A binder for this site on the DUF3553 domain-containing protein faces a mixed chemical problem: it must cover aliphatic and aromatic side chains while accommodating the charges and exposed backbone among them.

Target sequence: MRIRTYLKIGDRVRHLNYAYWGIGEVIEEKNSHLPGGLCLVRILFEDGIERSFINNLDHEMCCYYMGIRLIEEFSIWEI

Starting minibinder, 77 residues: NISEEDIDIMIKLLEKALKILRAVKAGASSKALDEYIAEVDTKGIRELLEAAKNGDELDDVIAVLETLLEMYREKKQ

The two are predicted to dock like this:
Amino acid sequence: MRIRTYLKIGDRVRHLNYAYWGIGEVIEEKNSHLPGGLCLVRILFEDGIERSFINNLDHEMCCYYMGIRLIEEFSIWEI
Amino acid sequence: NISEEDIDIMIKLLEKALKILRAVKAGASSKALDEYIAEVDTKGIRELLEAAKNGDELDDVIAVLETLLEMYREKKQ
């Protein structure tokens, strides 16, 4: 069974709806090996707040579905 | 597509979840958590609460719920 994740340590992100958070950097990644286990990321944003998210792409509340995007993906839309 | 009523329901759900998990962190029994998991009908939240029963993940689940609560409170504005 493979757990699909979106982010890795060092990834830079932005939230689609909360620009005031600023750019975030993934500073911690924790991946459970338990059945149905959570994969989590902790992201430090420019507003000074660390926020934690689910990182499992198969989880309905994964950071991707909650509005987090890699900066590279966001840049594609701005050209 | 989420109504203000649904946002309010989610905020209250998350606030109660956090109160219960913080009490468990402070040494309370997990009985209230088990009872709450049975009441929650949001699959994603129930999965988070089940994960919180693993002591190594309790703080991490609290942090995720705090993030979700912030996001839902922002939706209300």

All structures and mutation effects here are inferred from computational predictions, not measured. Each trial mutates the template, meaning the best design so far. Target residues are always labelled as such; all others are the binder's.

## Trial 1: Position 56

Q: Loop residue D56 has no steady target contact. How is predicted binding affected by D56->Q?

A: Positively, and this becomes the template. Q56 packs against target L38 and hydrogen-bonds to its backbone, while E57 gains a salt bridge to target K30. Glutamine's longer reach and hydrogen-bond donor probably help anchor the loop.

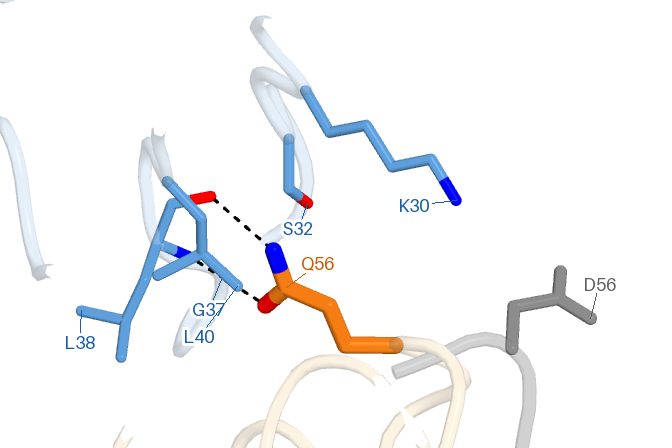
D56->Q near target K30, L38 and L40, with the old side chain gray, the new one orange and target residues blue. Throughout, dashed lines are the polar contacts of just the one model drawn; the discussion ignores those that don't recur across predictions.

## Trial 2: Three helices

Q: A38 (helix 2) lies off the interface, L48 (helix 3) touches target L38 and I54, and M71 (helix 4) meets target Y18, W21 and M66. Which way does A38->K/L48->I/M71->Q move predicted binding?

A: Upward, and all three are carried forward. K38 makes no lasting contact, I48 adds target H59, and Q71 keeps methionine's partners while hydrogen-bonding to target H15. A polar tip may suit this aromatic patch, though no mutation is isolated.

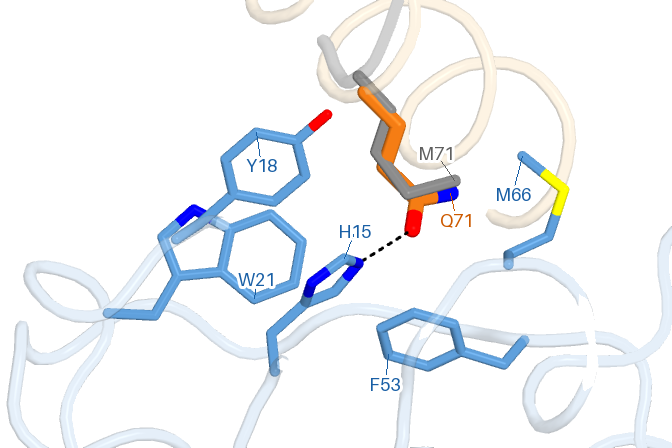
M71->Q among target H15, Y18, W21 and M66.

## Trial 3: Aspartate in the loop

Q: Q56 holds target L38 through packing and a backbone hydrogen bond. What is the effect of Q56->D?

A: Unfavourable: modelled binding suffers, so Q56 stays. D56 loses both interactions, I48 leaves target L38, and E57 releases target K30, supporting the idea of a loop anchor.

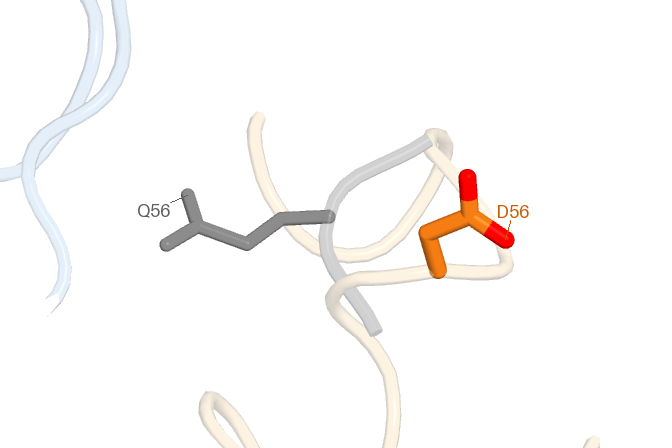
Q56->D, with the old binder laid onto the new pose and no target residue near enough to draw.

## Trial 4: Three glutamates

Q: E47 (helix 3) hydrogen-bonds to target H59. On helix 4, E70 meets target W21 and R51, and E74 meets target Y18 and Y20. Does E47->I/E70->R/E74->K make association less stable?

A: Yes, in the prediction, and the template stands. I47 and K74 lose hydrogen bonds, and R70 replaces a salt bridge with positive charge beside target R51. That repulsion is a likely contributor.

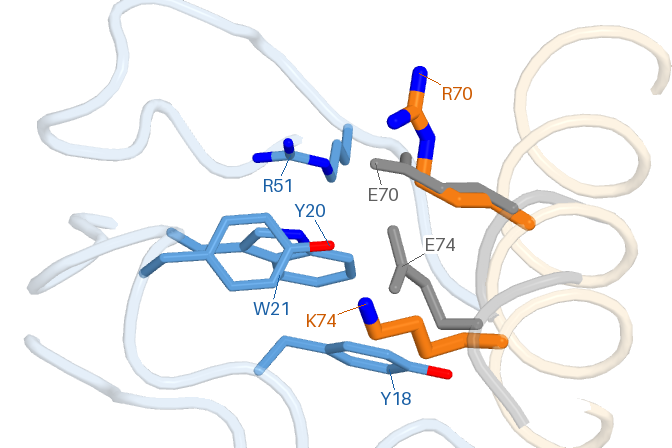
E70->R/E74->K beside target Y18, Y20, W21 and R51.

## Trial 5: Helix 3 and the loop

Q: K43 grazes target E60, I48 contacts target L38, I54 and H59, and Q56 holds target L38. Does K43->R/I48->L/Q56->A leave affinity intact?

A: No, predicted affinity drops, and the set is discarded. R43 forms a salt bridge with target E60, but L48 loses target H59 and A56 loses target L38. The missing loop anchor plausibly matters again.

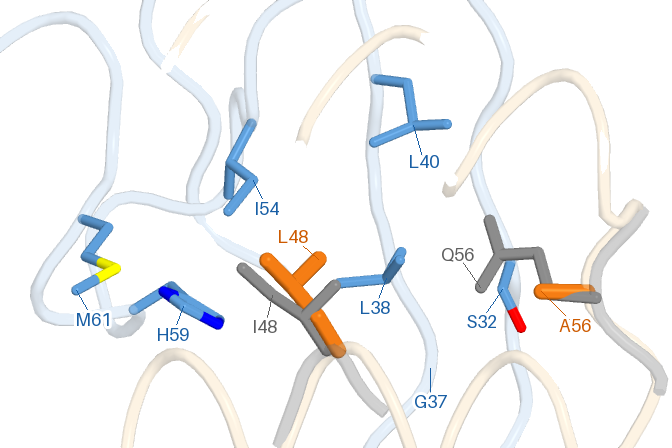
I48->L/Q56->A near target L38, I54 and H59.

## Trial 6: Position 59

Q: D59 (helix 4) has no regular target partner. How does D59->S affect predicted binding?

A: It doesn't, really, and the template keeps D59. Serine also stays clear of the target, which probably explains the indifference.

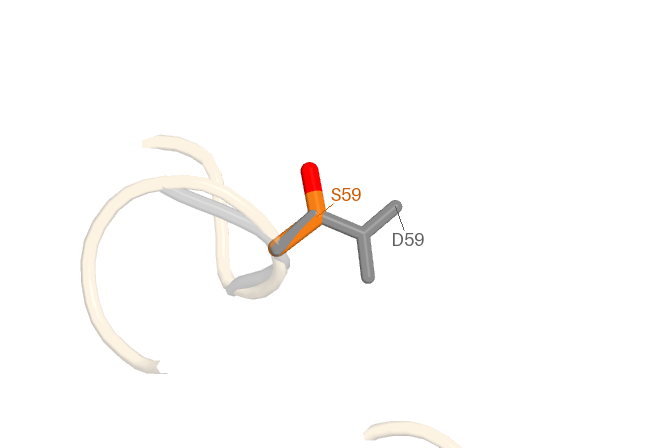
D59->S, with no target residue close enough to show.

## Trial 7: Along helix 4

Q: D60 and E70 form salt bridges with target K30 and R51 respectively, and V64 nestles against target L40, S52, F53 and I54. Which way does binding go with D60->Q/V64->L/E70->L?

A: Sharply downward in the model, so the template stays. Both bridges vanish, as does E57's. L64 loses target L40 and S52, and L68 leaves target M61 and M66. The larger leucine may unseat the helix just as its charge pairing disappears.

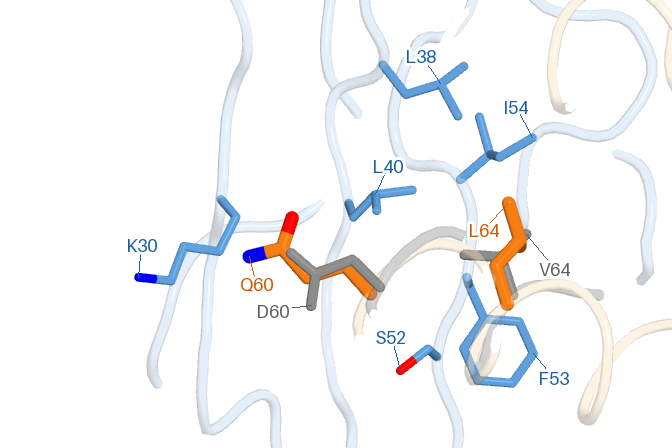
D60->Q/V64->L against target K30, L40, S52, F53 and I54.

## Trial 8: Position 47

Q: E47 rests on target H59 and hydrogen-bonds to it. How would you characterise E47->K?

A: Neutral: predicted binding is about the same, and E47 stays. K47 trades the hydrogen bond for a salt bridge to target E60, while some packing elsewhere is lost. These changes may cancel.

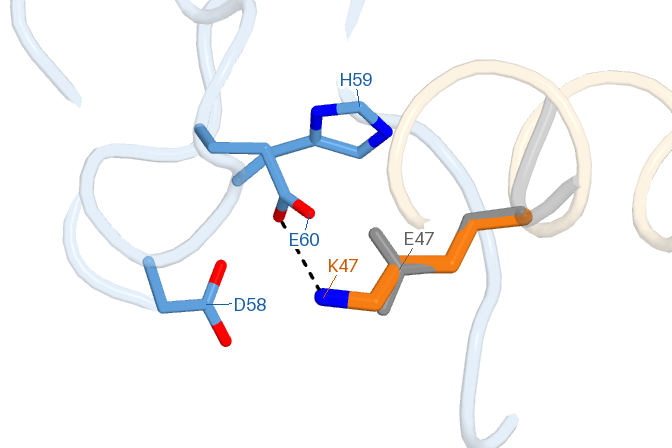
E47->K beside target D58, H59 and E60.

## Trial 9: The N-terminus and helix 4

Q: N1 and D59 lack steady contacts, while E74 lies against target Y18 and Y20, hydrogen-bonding to the latter. Does N1->S/D59->S/E74->G destabilise association?

A: No, association is predicted to become more stable, and all three join the template. Neither serine engages the target, G74 only brushes target Y18, and E70 gains a hydrogen bond to target W21. That bond may help, but the contacts do not fully explain the gain.

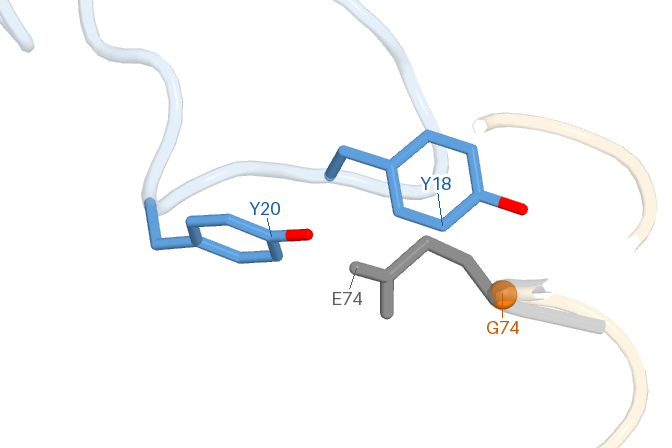
E74->G near target Y18 and Y20.

## Trial 10: Helices 3 and 4

Q: G44 makes backbone hydrogen bonds with target H59 and E60, I48 touches target L38, I54 and H59, and Y72 rests on target M66. Does affinity survive G44->Y/I48->M/Y72->M intact?

A: No, computed affinity falls steeply, and none is kept. Y44 reaches target M61 but loses the backbone bonds, M48 loses target H59, and M72 scarcely meets target M66. Tyrosine's bulk may prevent the close approach glycine allows, though the mutations cannot be separated.

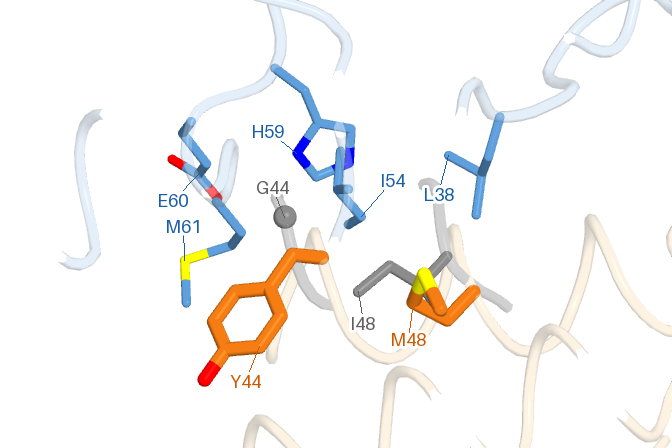
G44->Y/I48->M near target L38, I54, H59, E60 and M61.

## Trial 11: Position 68

Q: L68 (helix 4) packs against target M61 and M66. How is predicted binding affected by L68->I?

A: Hardly at all, so L68 remains. I68 retains only target M61, suggesting that the other contact is dispensable here.

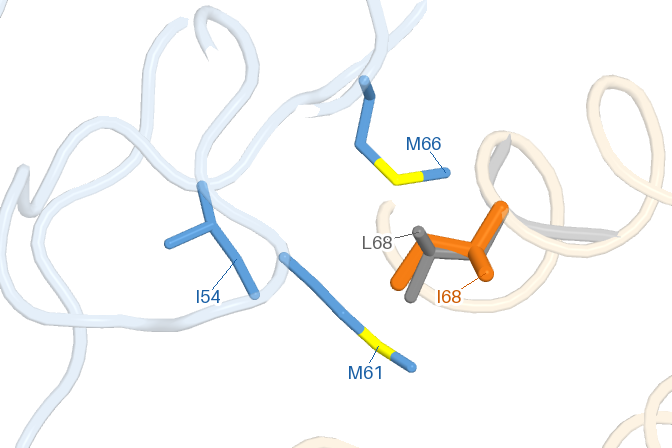
L68->I beside target I54, M61 and M66.

## Trial 12: Position 75

Q: K75, late in helix 4, skims target Y18. In which direction does K75->R shift predicted binding?

A: Neither, and the template is unchanged. R75 makes a backbone hydrogen bond with target Y18, apparently worth little at the helix end.

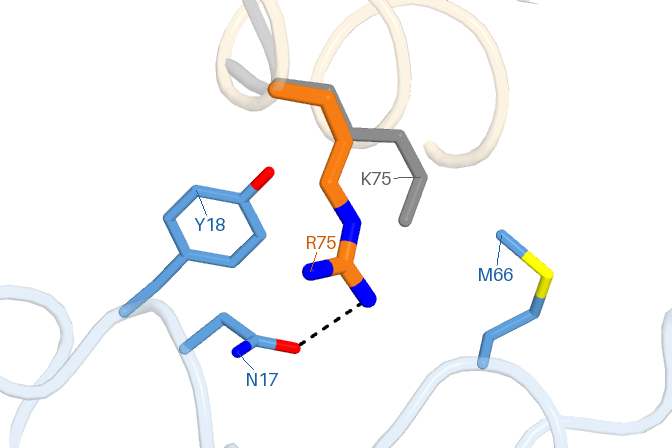
K75->R near target N17, Y18 and M66.

## Trial 13: Conservative swaps

Q: D6 (helix 1) and K53 (helix 3) have no steady partners, while Q56 holds target L38. What is the effect of D6->E/K53->R/Q56->N?

A: Neutral for modelled binding, and the set is not adopted. E6 and R53 remain unengaged, while N56 reproduces glutamine's packing and hydrogen bond. The shorter amide seems sufficient.

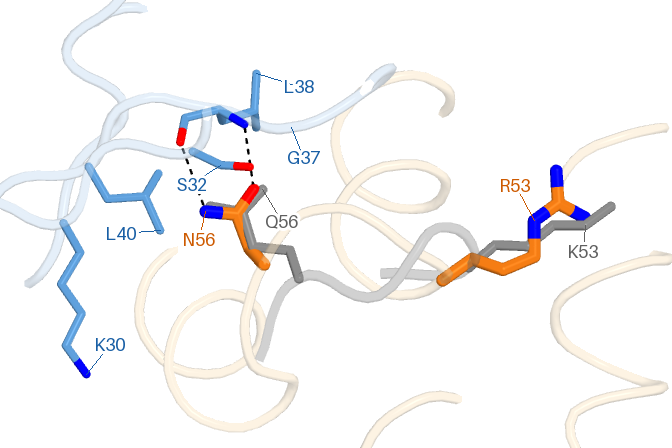
K53->R/Q56->N with target K30, S32, L38 and L40.

## Trial 14: Helices 1 to 3

Q: L13 and A32 sit outside the interface, and K43 just reaches target E60. Does L13->R/A32->P/K43->R make association less stable?

A: No, predicted stability is similar, and the template stands. R13 and P32 remain outside, while R43 forms a salt bridge with target E60. Competition from water may limit its value.

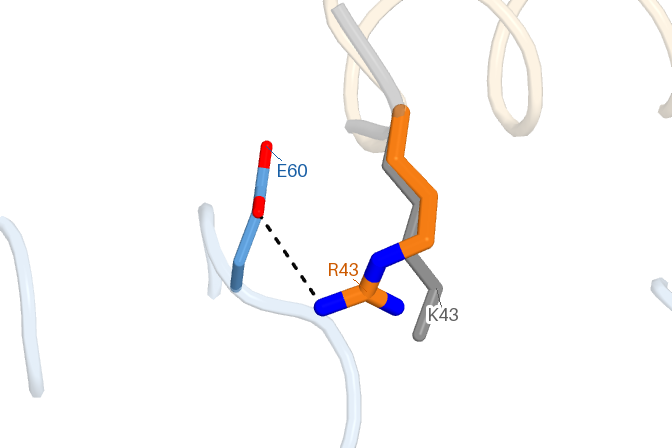
K43->R beside target E60.

## Trial 15: Positions 47, 70 and 71

Q: E47 bonds to target H59, E70 to target W21 and R51, and Q71 to target H15 and Y18. Does E47->K/E70->K/Q71->Y preserve affinity?

A: No, expected affinity declines, and the set is dropped. K47 still rests on target H59, K70 loses both partners, and Y71 loses target W21 and the hydrogen bond to target H15. Since E47->K alone is neutral, the helix 4 mutations are likelier causes.

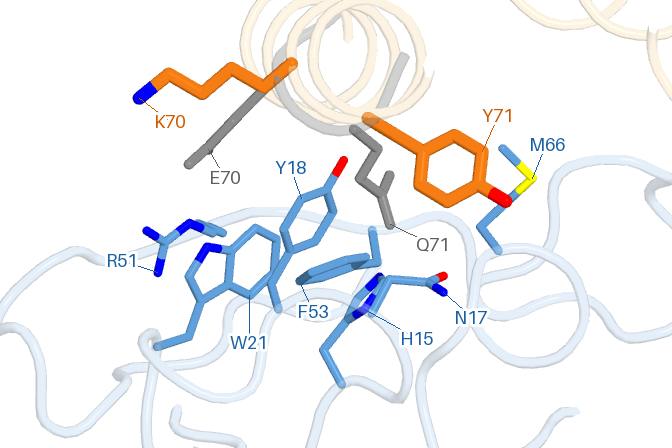
E70->K/Q71->Y among target H15, Y18, W21 and R51.

## Trial 16: The loop and its flanks

Q: E47 bonds to target H59, Q56 holds target L38, and D60 pairs with target K30. How does E47->L/Q56->Y/D60->Q affect predicted binding?

A: Very little, so the template stays. L47 keeps packing, but the salt bridges to target K30 disappear. Y56 preserves the backbone hydrogen bond and spreads across target K30, L38 and L40, perhaps compensating.

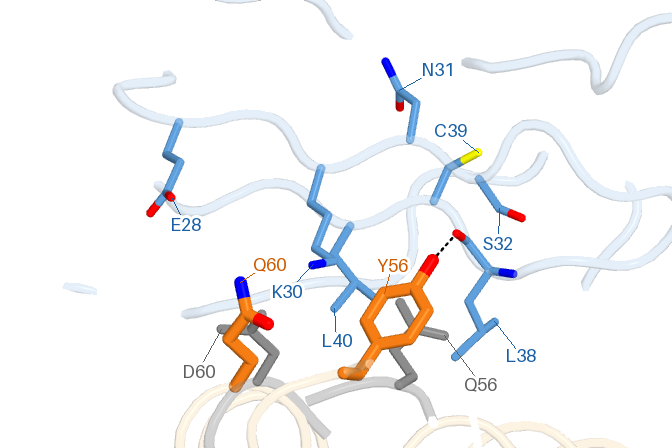
Q56->Y/D60->Q near target E28, K30, L38 and L40.

## Trial 17: Positions 45, 54 and 63

Q: On helix 3, I45 contacts target M61 and N54 brushes target L34 and P35; A63 (helix 4) grazes target S52. Which way does I45->V/N54->S/A63->S move predicted binding?

A: There is no clear shift, and none is kept. V45 and S54 maintain similar contacts. S63 hydrogen-bonds to target S52, possibly just replacing a bond to water.

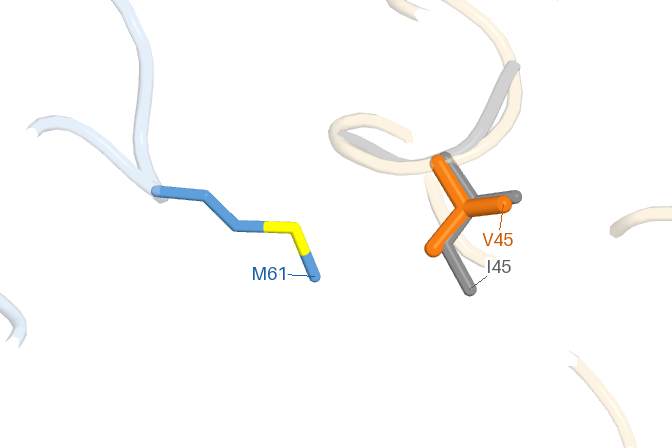
I45->V against target M61.

## The final design and the target's preferences

The best design is the template from trial 9, carrying N1->S/A38->K/L48->I/D56->Q/D59->S/M71->Q/E74->G. Its predicted binding is far better than the starting design's, and its interface is modelled with confidence.

Final sequence: SISEEDIDIMIKLLEKALKILRAVKAGASSKALDEYIKEVDTKGIREILEAAKNGQELSDVIAVLETLLEQYRGKKQ

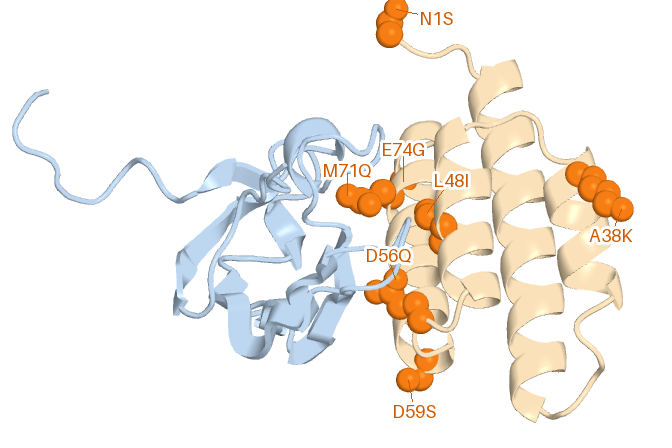
The final complex, with the target pale blue, the binder pale orange and side chains that differ from the start as orange spheres.

The predictions favour an interface carried by helices 3 and 4 and their connecting loop. The clearest preference is at position 56, for a side chain that packs against target L38 and hydrogen-bonds to its backbone. Glutamine does this, and asparagine and tyrosine appear acceptable in combinations.

Grouped mutations suggest, less certainly, glycine at 44, isoleucine at 48 and compact valine at 64 for close packing. They also favour glutamate at 70 facing target W21 and R51, and glutamine at 71 reaching target H15. Positions 47, 59, 68 and 75 tolerate the single mutations tried, and extra peripheral polar bonds bring little predicted benefit.

The predictions argue against aspartate or alanine at 56, added bulk at 44, 64 or 71, and removing or reversing the negative charge at 70.